Student: The target is a Cytophagales protein involved in cell division.

Target sequence: MMEKQEVLQLHERLNERFFGASGLRDERALEAALARPLASFGGDELYPGPLEKAAALAESLTKNHPFVEGNMRTAYVLMRLQLLEAGLDLSAGEEERQQLMLALATSRMHYSQLLAWLQQHTKRAP

Starting binder: ESERSLIAAVVLVYLEILYPEYPRYIERALKNERIRELIDKIVDIAEEIAEKFGKKLSDLSDEEGKEFLREVKEEGFKPYEEEILNILEEERRR

Computed backbone of the complex, before any changes:
Amino acid sequence: MMEKQEVLQLHERLNERFFGASGLRDERALEAALARPLASFGGDELYPGPLEKAAALAESLTKNHPFVEGNMRTAYVLMRLQLLEAGLDLSAGEEERQQLMLALATSRMHYSQLLAWLQQHTKRAP
Amino acid sequence: ESERSLIAAVVLVYLEILYPEYPRYIERALKNERIRELIDKIVDIAEEIAEKFGKKLSDLSDEEGKEFLREVKEEGFKPYEEEILNILEEERRR
């Protein structure tokens, strides 16, 4: 899992290079989003696998809105990096990839829907 | 978040989704100035396309969203596709 400072640097680069105001709107919202995939209850991880962690991270970043701008792009990149760290990458047909993008841009996909999507559309990375 | 910023995010993600045989495209775009320039041009085009719907991108219906993405692919990405693929292919062969 990337640390907060690494996430802030990535966010700044993404917005600098691809238009967008950089900066935090709500630092606690960012900290909560980064902590969510690591949450446990009674000794059990709430998000035990890499797909669960990636879905939780992406949902939390888009819903918590920690940055002034660039929450969707940062959420996508971090989700993919978390998958890649686990040796996975996205694999989907064009229509399914469009569904993911629109869901992230509109914040309409909840955790369980995103997890189901990832379960159907990830593969081992080359 | 400004509308242009959200459109830019969509273009970035769509680029990586359109060319799945070249993973980590966003990281490549962060390092490659020509790809960044092409993305900027595509964002300008996508912004013009989005204005046709007369509402925020986040408010598009599923059908409107599909049409927006179809137009962005055809009007925005297609004119630069050969150049994008050539850059990606050169990086893969390294």

Tutor: All structures and binding changes here are computational predictions, not measurements.

Student: What happens when the binder gets R4M and L57V?

Tutor: Arg4 rests against target Phe19, and Leu57 grazes target Thr106. The variant is predicted to bind much worse. Neither replacement keeps a steady contact, and binder Ser58 loses its backbone hydrogen bond to target Arg108. Shorter side chains may not reach, though either edit could be responsible.

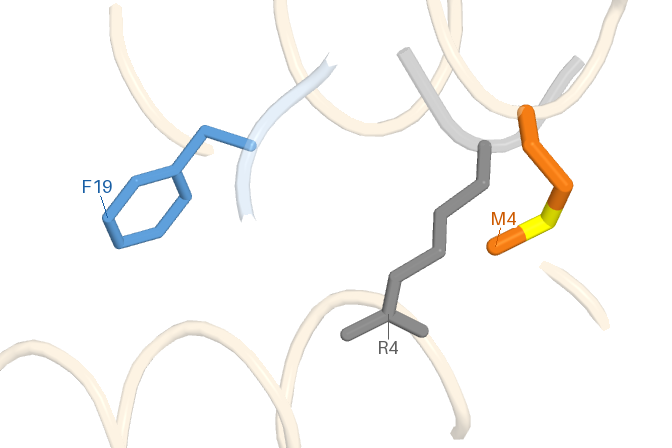
R4M beside target Phe19, with the old side chain gray, the new one orange and the target blue. These views use one predicted model apiece and draw its polar contacts as dashes; a bond that most other predictions lack is treated as absent in the text.

Student: What about E1S, V13W, R36V and S58N?

Tutor: Glu1 meets target Glu69 and Gly70, and Val13 nestles among target Met72, Tyr76 and Met101. Arg36 lies against target Arg17 and Phe18, while Ser58 bonds to target Arg108. Predicted binding is far worse, with no reliable placement of the binder. Tryptophan may overfill valine's space, but four edits blur the cause.

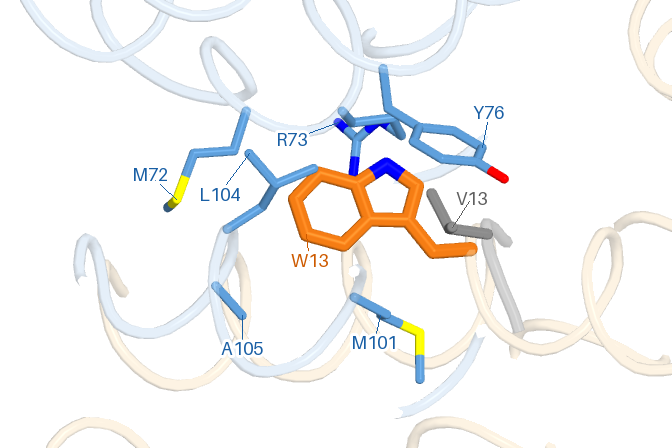
V13W among target Met72, Tyr76 and Met101.

Student: And S5G with A9S?

Tutor: Ser5 touches target Glu69 and hydrogen-bonds to target Arg73, which Ala9 also contacts. This pair is predicted to bind better and becomes the baseline. Gly5 keeps the backbone bond to Arg73, while Ser9 adds its own and reaches target Met72. A small hydroxyl group seems to suit position 9, although glycine may contribute too.

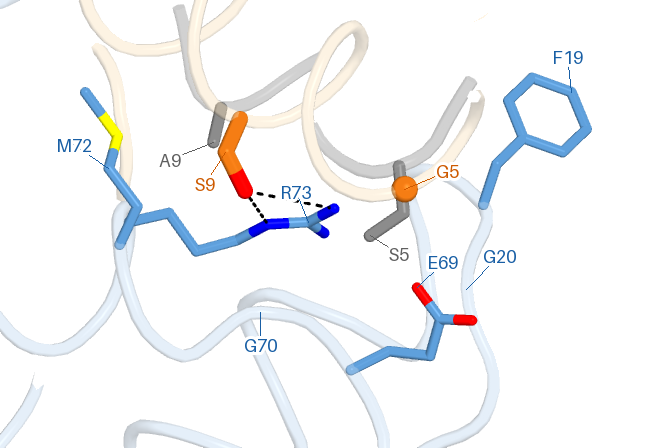
S5G and A9S near target Glu69, Met72 and Arg73.

Student: How do S9E and L30F compare with that?

Tutor: Ser9 sits against target Met72 and Arg73, and Leu30 against target Leu14, Arg17 and Phe18. Predicted binding is about the same, so the baseline stands. Glu9 hydrogen-bonds to the target backbone from Gly70 through Arg73, but Phe30 keeps only Phe18, and the binder's Gly5 and Glu16 lose hydrogen bonds. Gains and losses may cancel.

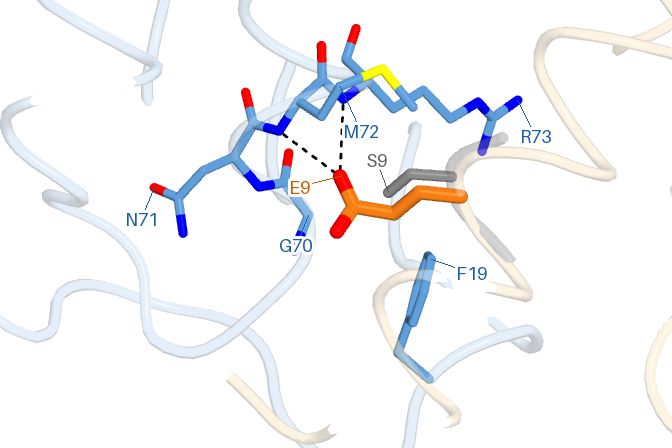
S9E beside target Gly70, Asn71, Met72 and Arg73.

Student: What do E1H, R4V and E33Q do?

Tutor: Glu1 hydrogen-bonds to the backbone of target Gly70, close to the like-charged Glu69. Arg4 now only brushes target Phe19, and Glu33 forms a salt bridge with target Arg17. The variant is predicted to bind worse. Val4 packs against Phe19, but His1 and Gln33 have no stable partners. The lost polar contacts plausibly outweigh that packing.

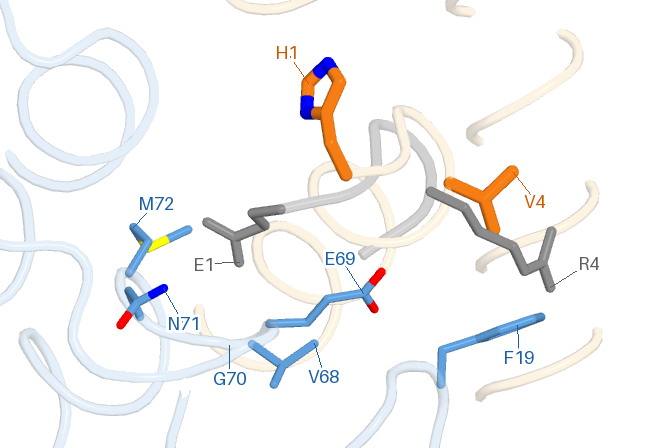
E1H and R4V near target Phe19, Glu69 and Gly70.

Student: Suppose the edits are E1D, R4K and L69F?

Tutor: Glu1 and Arg4 start as just described, and binder Leu69 lies across target Gln98, Met101 and Leu102. Binding is predicted to be much worse. Asp1 keeps the Gly70 bond and adds one to target Asn71, but Lys4 has no lasting contact and Phe69 loses Leu102. A rigid ring may fit that surface less well than leucine.

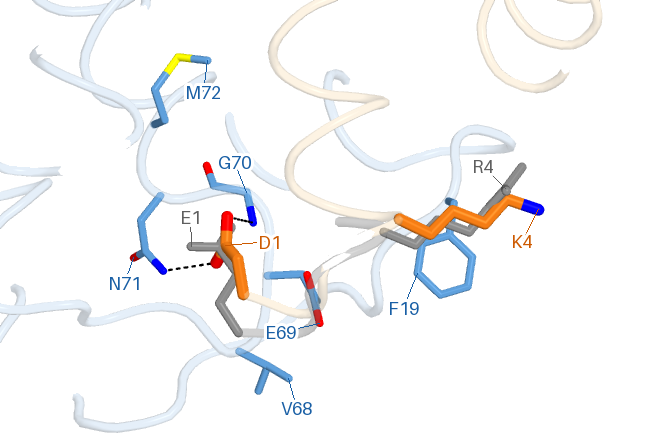
E1D and R4K near target Phe19, Gly70 and Asn71.

Student: How about L6S, L12F and L30M?

Tutor: Leu6 covers target Ala105, Leu12 meets target Phe18 and Arg73, and Leu30 meets target Leu14, Arg17 and Phe18. This variant is predicted to bind far worse. Ser6 loses its contact, Phe12 moves to target Leu14 and Val77, and Met30 to target Phe19. The changed partners suggest that the hydrophobic face sits differently.

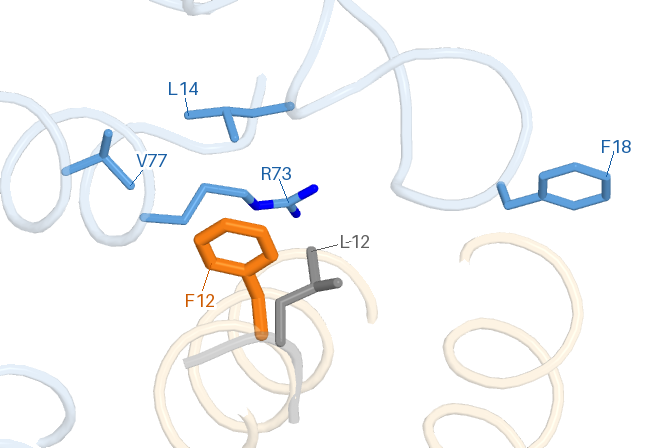
L12F among target Leu14, Phe18, Arg73 and Val77.

Student: What follows from V10A, L18M, L60A and L69V?

Tutor: Val10 and Leu69 share target Met101, with Leu69 also reaching Gln98 and Leu102. Leu18 skims target Glu94, and the backbone of Leu60 bonds to target Arg108. The prediction is much worse binding. Ala10 and Ala60 keep their contacts, but Met18 has no steady one and Val69 loses Leu102. Shrinking two side chains around Met101 probably loosens the packing.

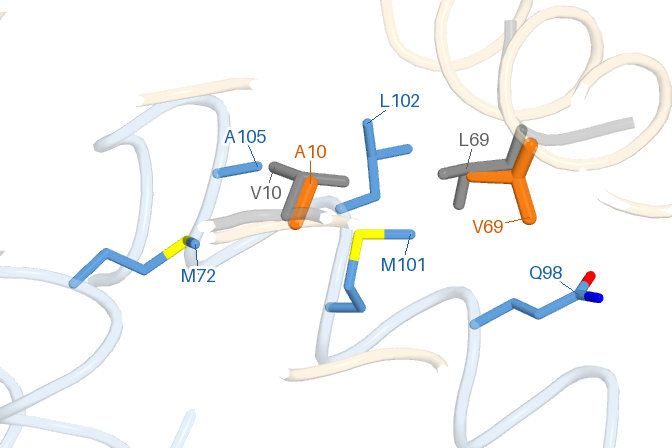
L69V and V10A near target Gln98, Met101 and Leu102.

Student: And Y14W, R36A, K66P and L69V?

Tutor: Tyr14 hydrogen-bonds to target Gln98 and leans on Met101, beside binder Leu69. Arg36 contacts target Arg17 and Phe18, and Lys66 grazes target Leu102. These edits are predicted to bind far worse. Trp14 packs without the hydrogen bond, and Ala36 hardly reaches Arg17. Val69 keeps all of leucine's partners this time. Pro66 contacts Leu102, but proline could strain its helix.

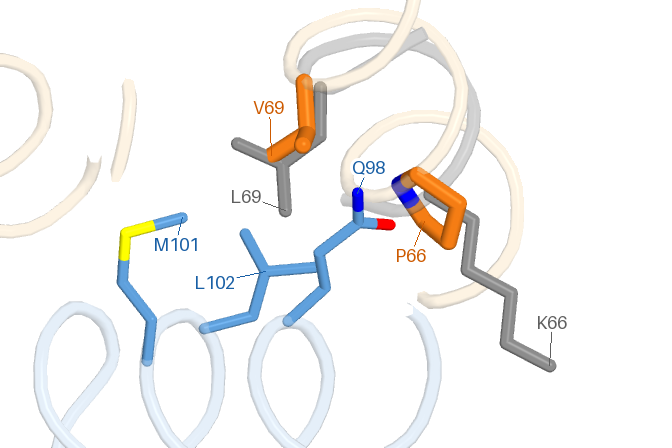
L69V and K66P beside target Gln98, Met101 and Leu102.

Student: What comes of E16F, E27Y, K31N and L69D?

Tutor: Glu16 hydrogen-bonds to target Tyr76 and pairs with target Arg80. Glu27 brushes target Leu10 and Val77, Lys31 has no steady partner, and Leu69 covers target Met101 and its neighbors. Predicted binding is much worse, and no dependable pose emerges. Removing a salt bridge and putting charge on a greasy patch are both plausible causes.

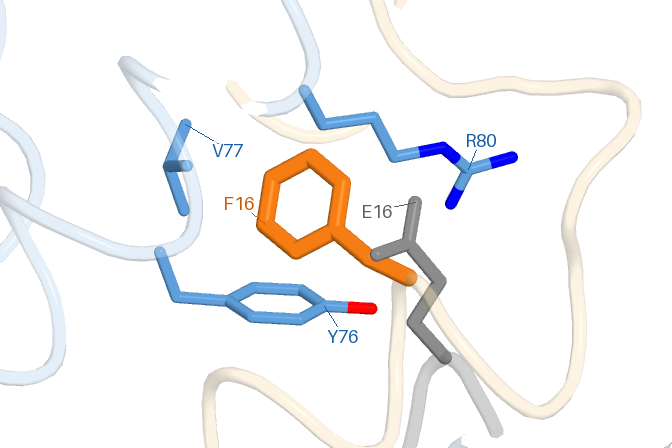
E16F near target Tyr76, Val77 and Arg80.

Student: What about S58R, K66Q and E90R?

Tutor: Ser58 lightly touches target Ala105, Thr106 and Arg108, Lys66 skims target Leu102, and Glu90 has no regular contact. Predicted binding is essentially unchanged, and the baseline stays. Arg58 hydrogen-bonds to the backbone of Ala105 and, through its own backbone, to Arg108, while Gln66 and Arg90 add little. Extra hydrogen bonds apparently guarantee no gain.

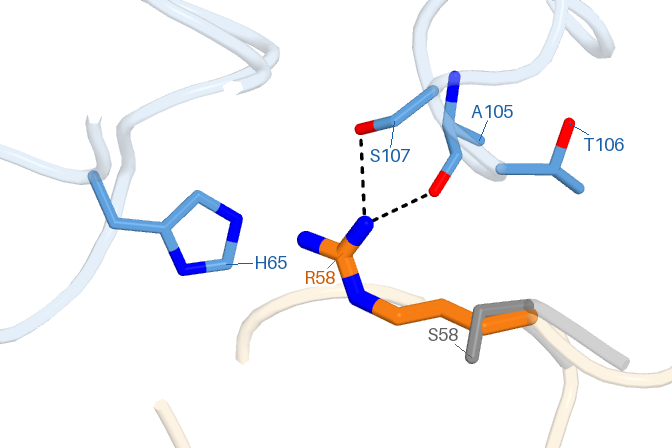
S58R near target Ala105, Thr106 and Ser107.

Student: How do E27D, K31R and G65L fare?

Tutor: Glu27 just reaches target Leu10 and Val77, Lys31 holds nothing, and Gly65 grazes target Leu102. The variant is predicted to bind better, and all three edits enter the baseline. Leu65 packs against Leu102, Asp27 also brushes target Arg13 and Leu14, and Arg31 stays unengaged. Leucine adds hydrophobic contact and favors a helix more than glycine does, making it the likeliest contributor, though it isn't isolated.

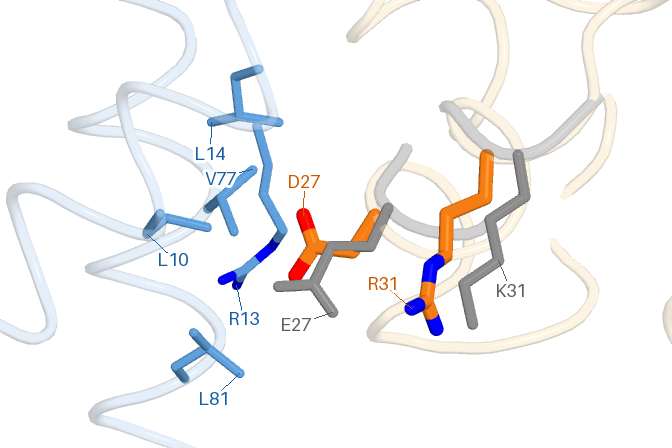
E27D and K31R near target Leu10, Arg13, Leu14 and Val77.

Student: And V13F with Y14L?

Tutor: Val13 sits among target Met72, Tyr76 and Met101, while Tyr14 contacts Met101 and hydrogen-bonds to target Gln98. The pair is predicted to bind far worse. Phe13 keeps valine's partners, but Leu14 has no stable contact, and binder Leu12 loses target Arg73. Crowding at position 13, the missing ring at 14, or both could explain it.

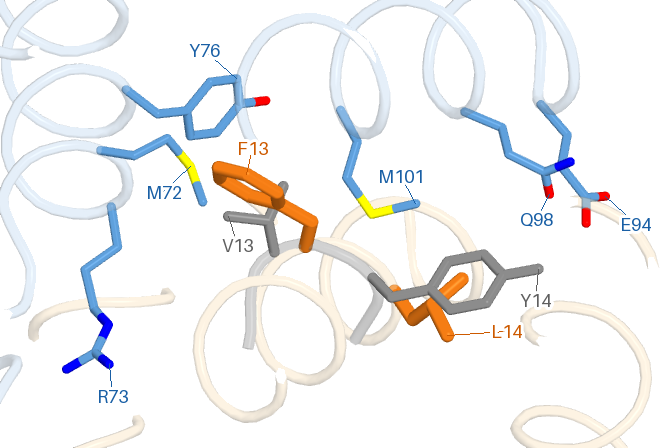
V13F and Y14L among target Met72, Tyr76, Gln98 and Met101.

Student: What happens with E47V, L57F, S58R and K66Q?

Tutor: Glu47 has no steady partner, Leu57 grazes target Thr106 and Arg108, Ser58 bonds to Arg108 through its backbone, and Lys66 brushes target Glu95. Binding is predicted to be better, making this the baseline. Arg58 keeps that bond, adds one to target Ala105 and packs on Thr106. Phe57 and Gln66 touch lightly near target Leu102, and Val47 remains unengaged. Since S58R and K66Q brought no gain in an earlier combination, Phe57, Val47 or the changed baseline may matter.

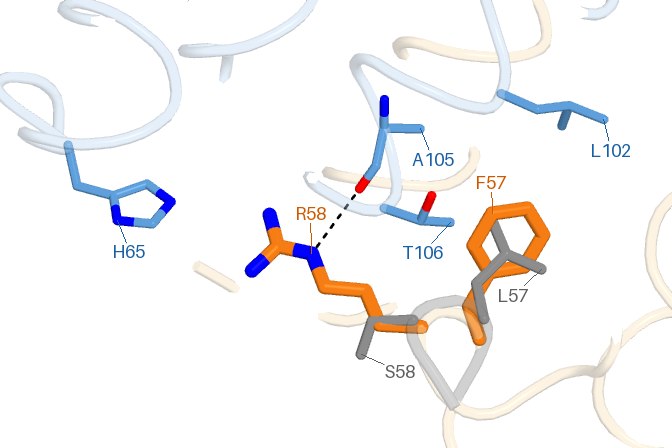
S58R and L57F near target Leu102, Ala105 and Thr106.

Student: What about R4K, S9T and L30V?

Tutor: Arg4 skims target Phe18, Ser9 contacts target Met72 and hydrogen-bonds to Arg73, and Leu30 rests on target Leu14. The variant is predicted to bind much worse. Thr9 preserves serine's contacts, but Lys4 has no steady partner, Val30 only grazes target Arg13, and binder Arg24 loses its salt bridge to target Asp89. The damage may therefore lie away from position 9.

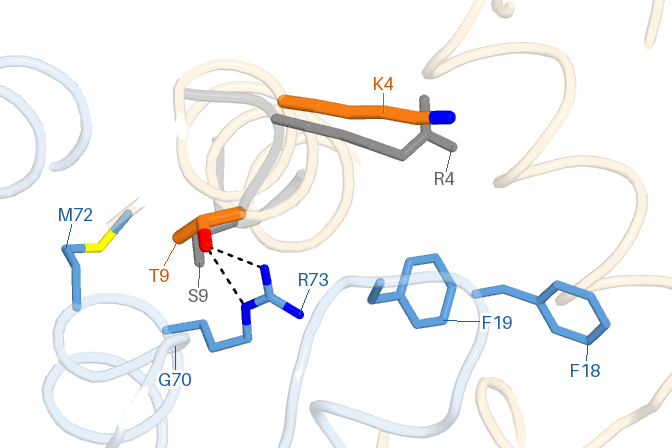
S9T and R4K near target Phe18, Met72 and Arg73.

Student: And S9A with F53Y?

Tutor: Ser9 holds target Met72 and Arg73, while Phe53 has no steady target contact. Predicted binding is worse. Ala9 trades those partners for target Phe19, the binder's Gly5 and Glu16 lose hydrogen bonds, and Tyr53 stays unengaged. This supports a hydrogen-bonding side chain at position 9, although Tyr53 could affect the fold.

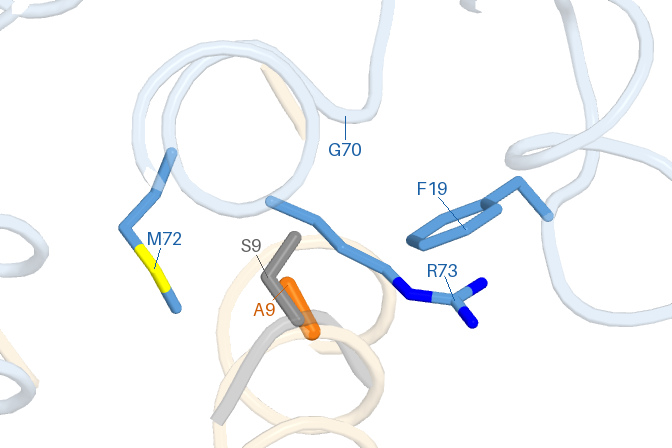
S9A near target Phe19, Met72 and Arg73.

Student: Which design comes out best?

Tutor: The one carrying S5G, A9S, E27D, K31R, E47V, L57F, S58R, G65L and K66Q. It is predicted to bind far better than the start, with a confidently modelled interface.

Final binder: ESERGLIASVVLVYLEILYPEYPRYIDRALRNERIRELIDKIVDIAVEIAEKFGKKFRDLSDEELQEFLREVKEEGFKPYEEEILNILEEERRR

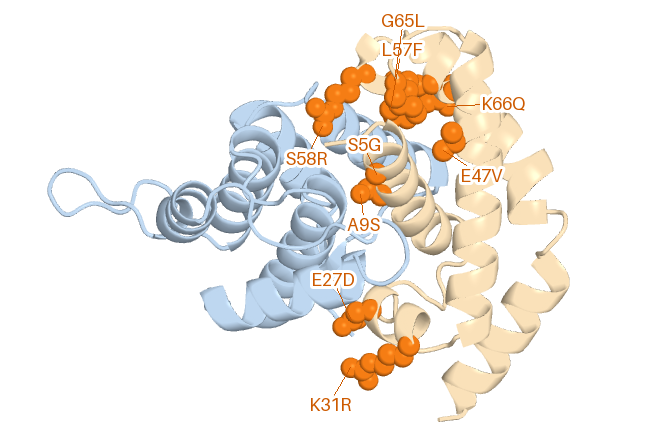
The final complex, with the target pale blue, the binder pale orange and side chains that differ from the start as orange spheres.

Student: So what does this target want from a binder?

Tutor: The predictions favor well-fitted hydrophobic packing bordered by polar contacts, though grouped edits leave individual preferences uncertain. The binder's first helix carries much of the interface: Leu6 on target Ala105, Val10 and Ile17 on target Met101, compact Val13 among target Met72, Tyr76 and Met101, and aromatic Tyr14 against target Gln98. Binder Leu65 and Leu69 cover target Leu102, and binder Leu30 meets target Leu14.

Around that core, they favor small residues at binder positions 5 and 9, with Ser9 hydrogen-bonding to target Arg73, and an acid at position 16 for target Tyr76 and Arg80. Binder Arg58 engages target Ala105, Thr106 and Arg108. Further salt bridges join binder Arg24, Asp27, Asp62 and Lys73 to target Asp89, Arg13, Arg108 and Glu94, respectively.

They argue against aromatic bulk at binder position 13, shrinking the leucines at 6, 30 or 69, and placing a ring or charge at 69. Replacing Arg4 or Tyr14 also accompanies worse predicted binding each time, although Arg4's light contact doesn't explain why.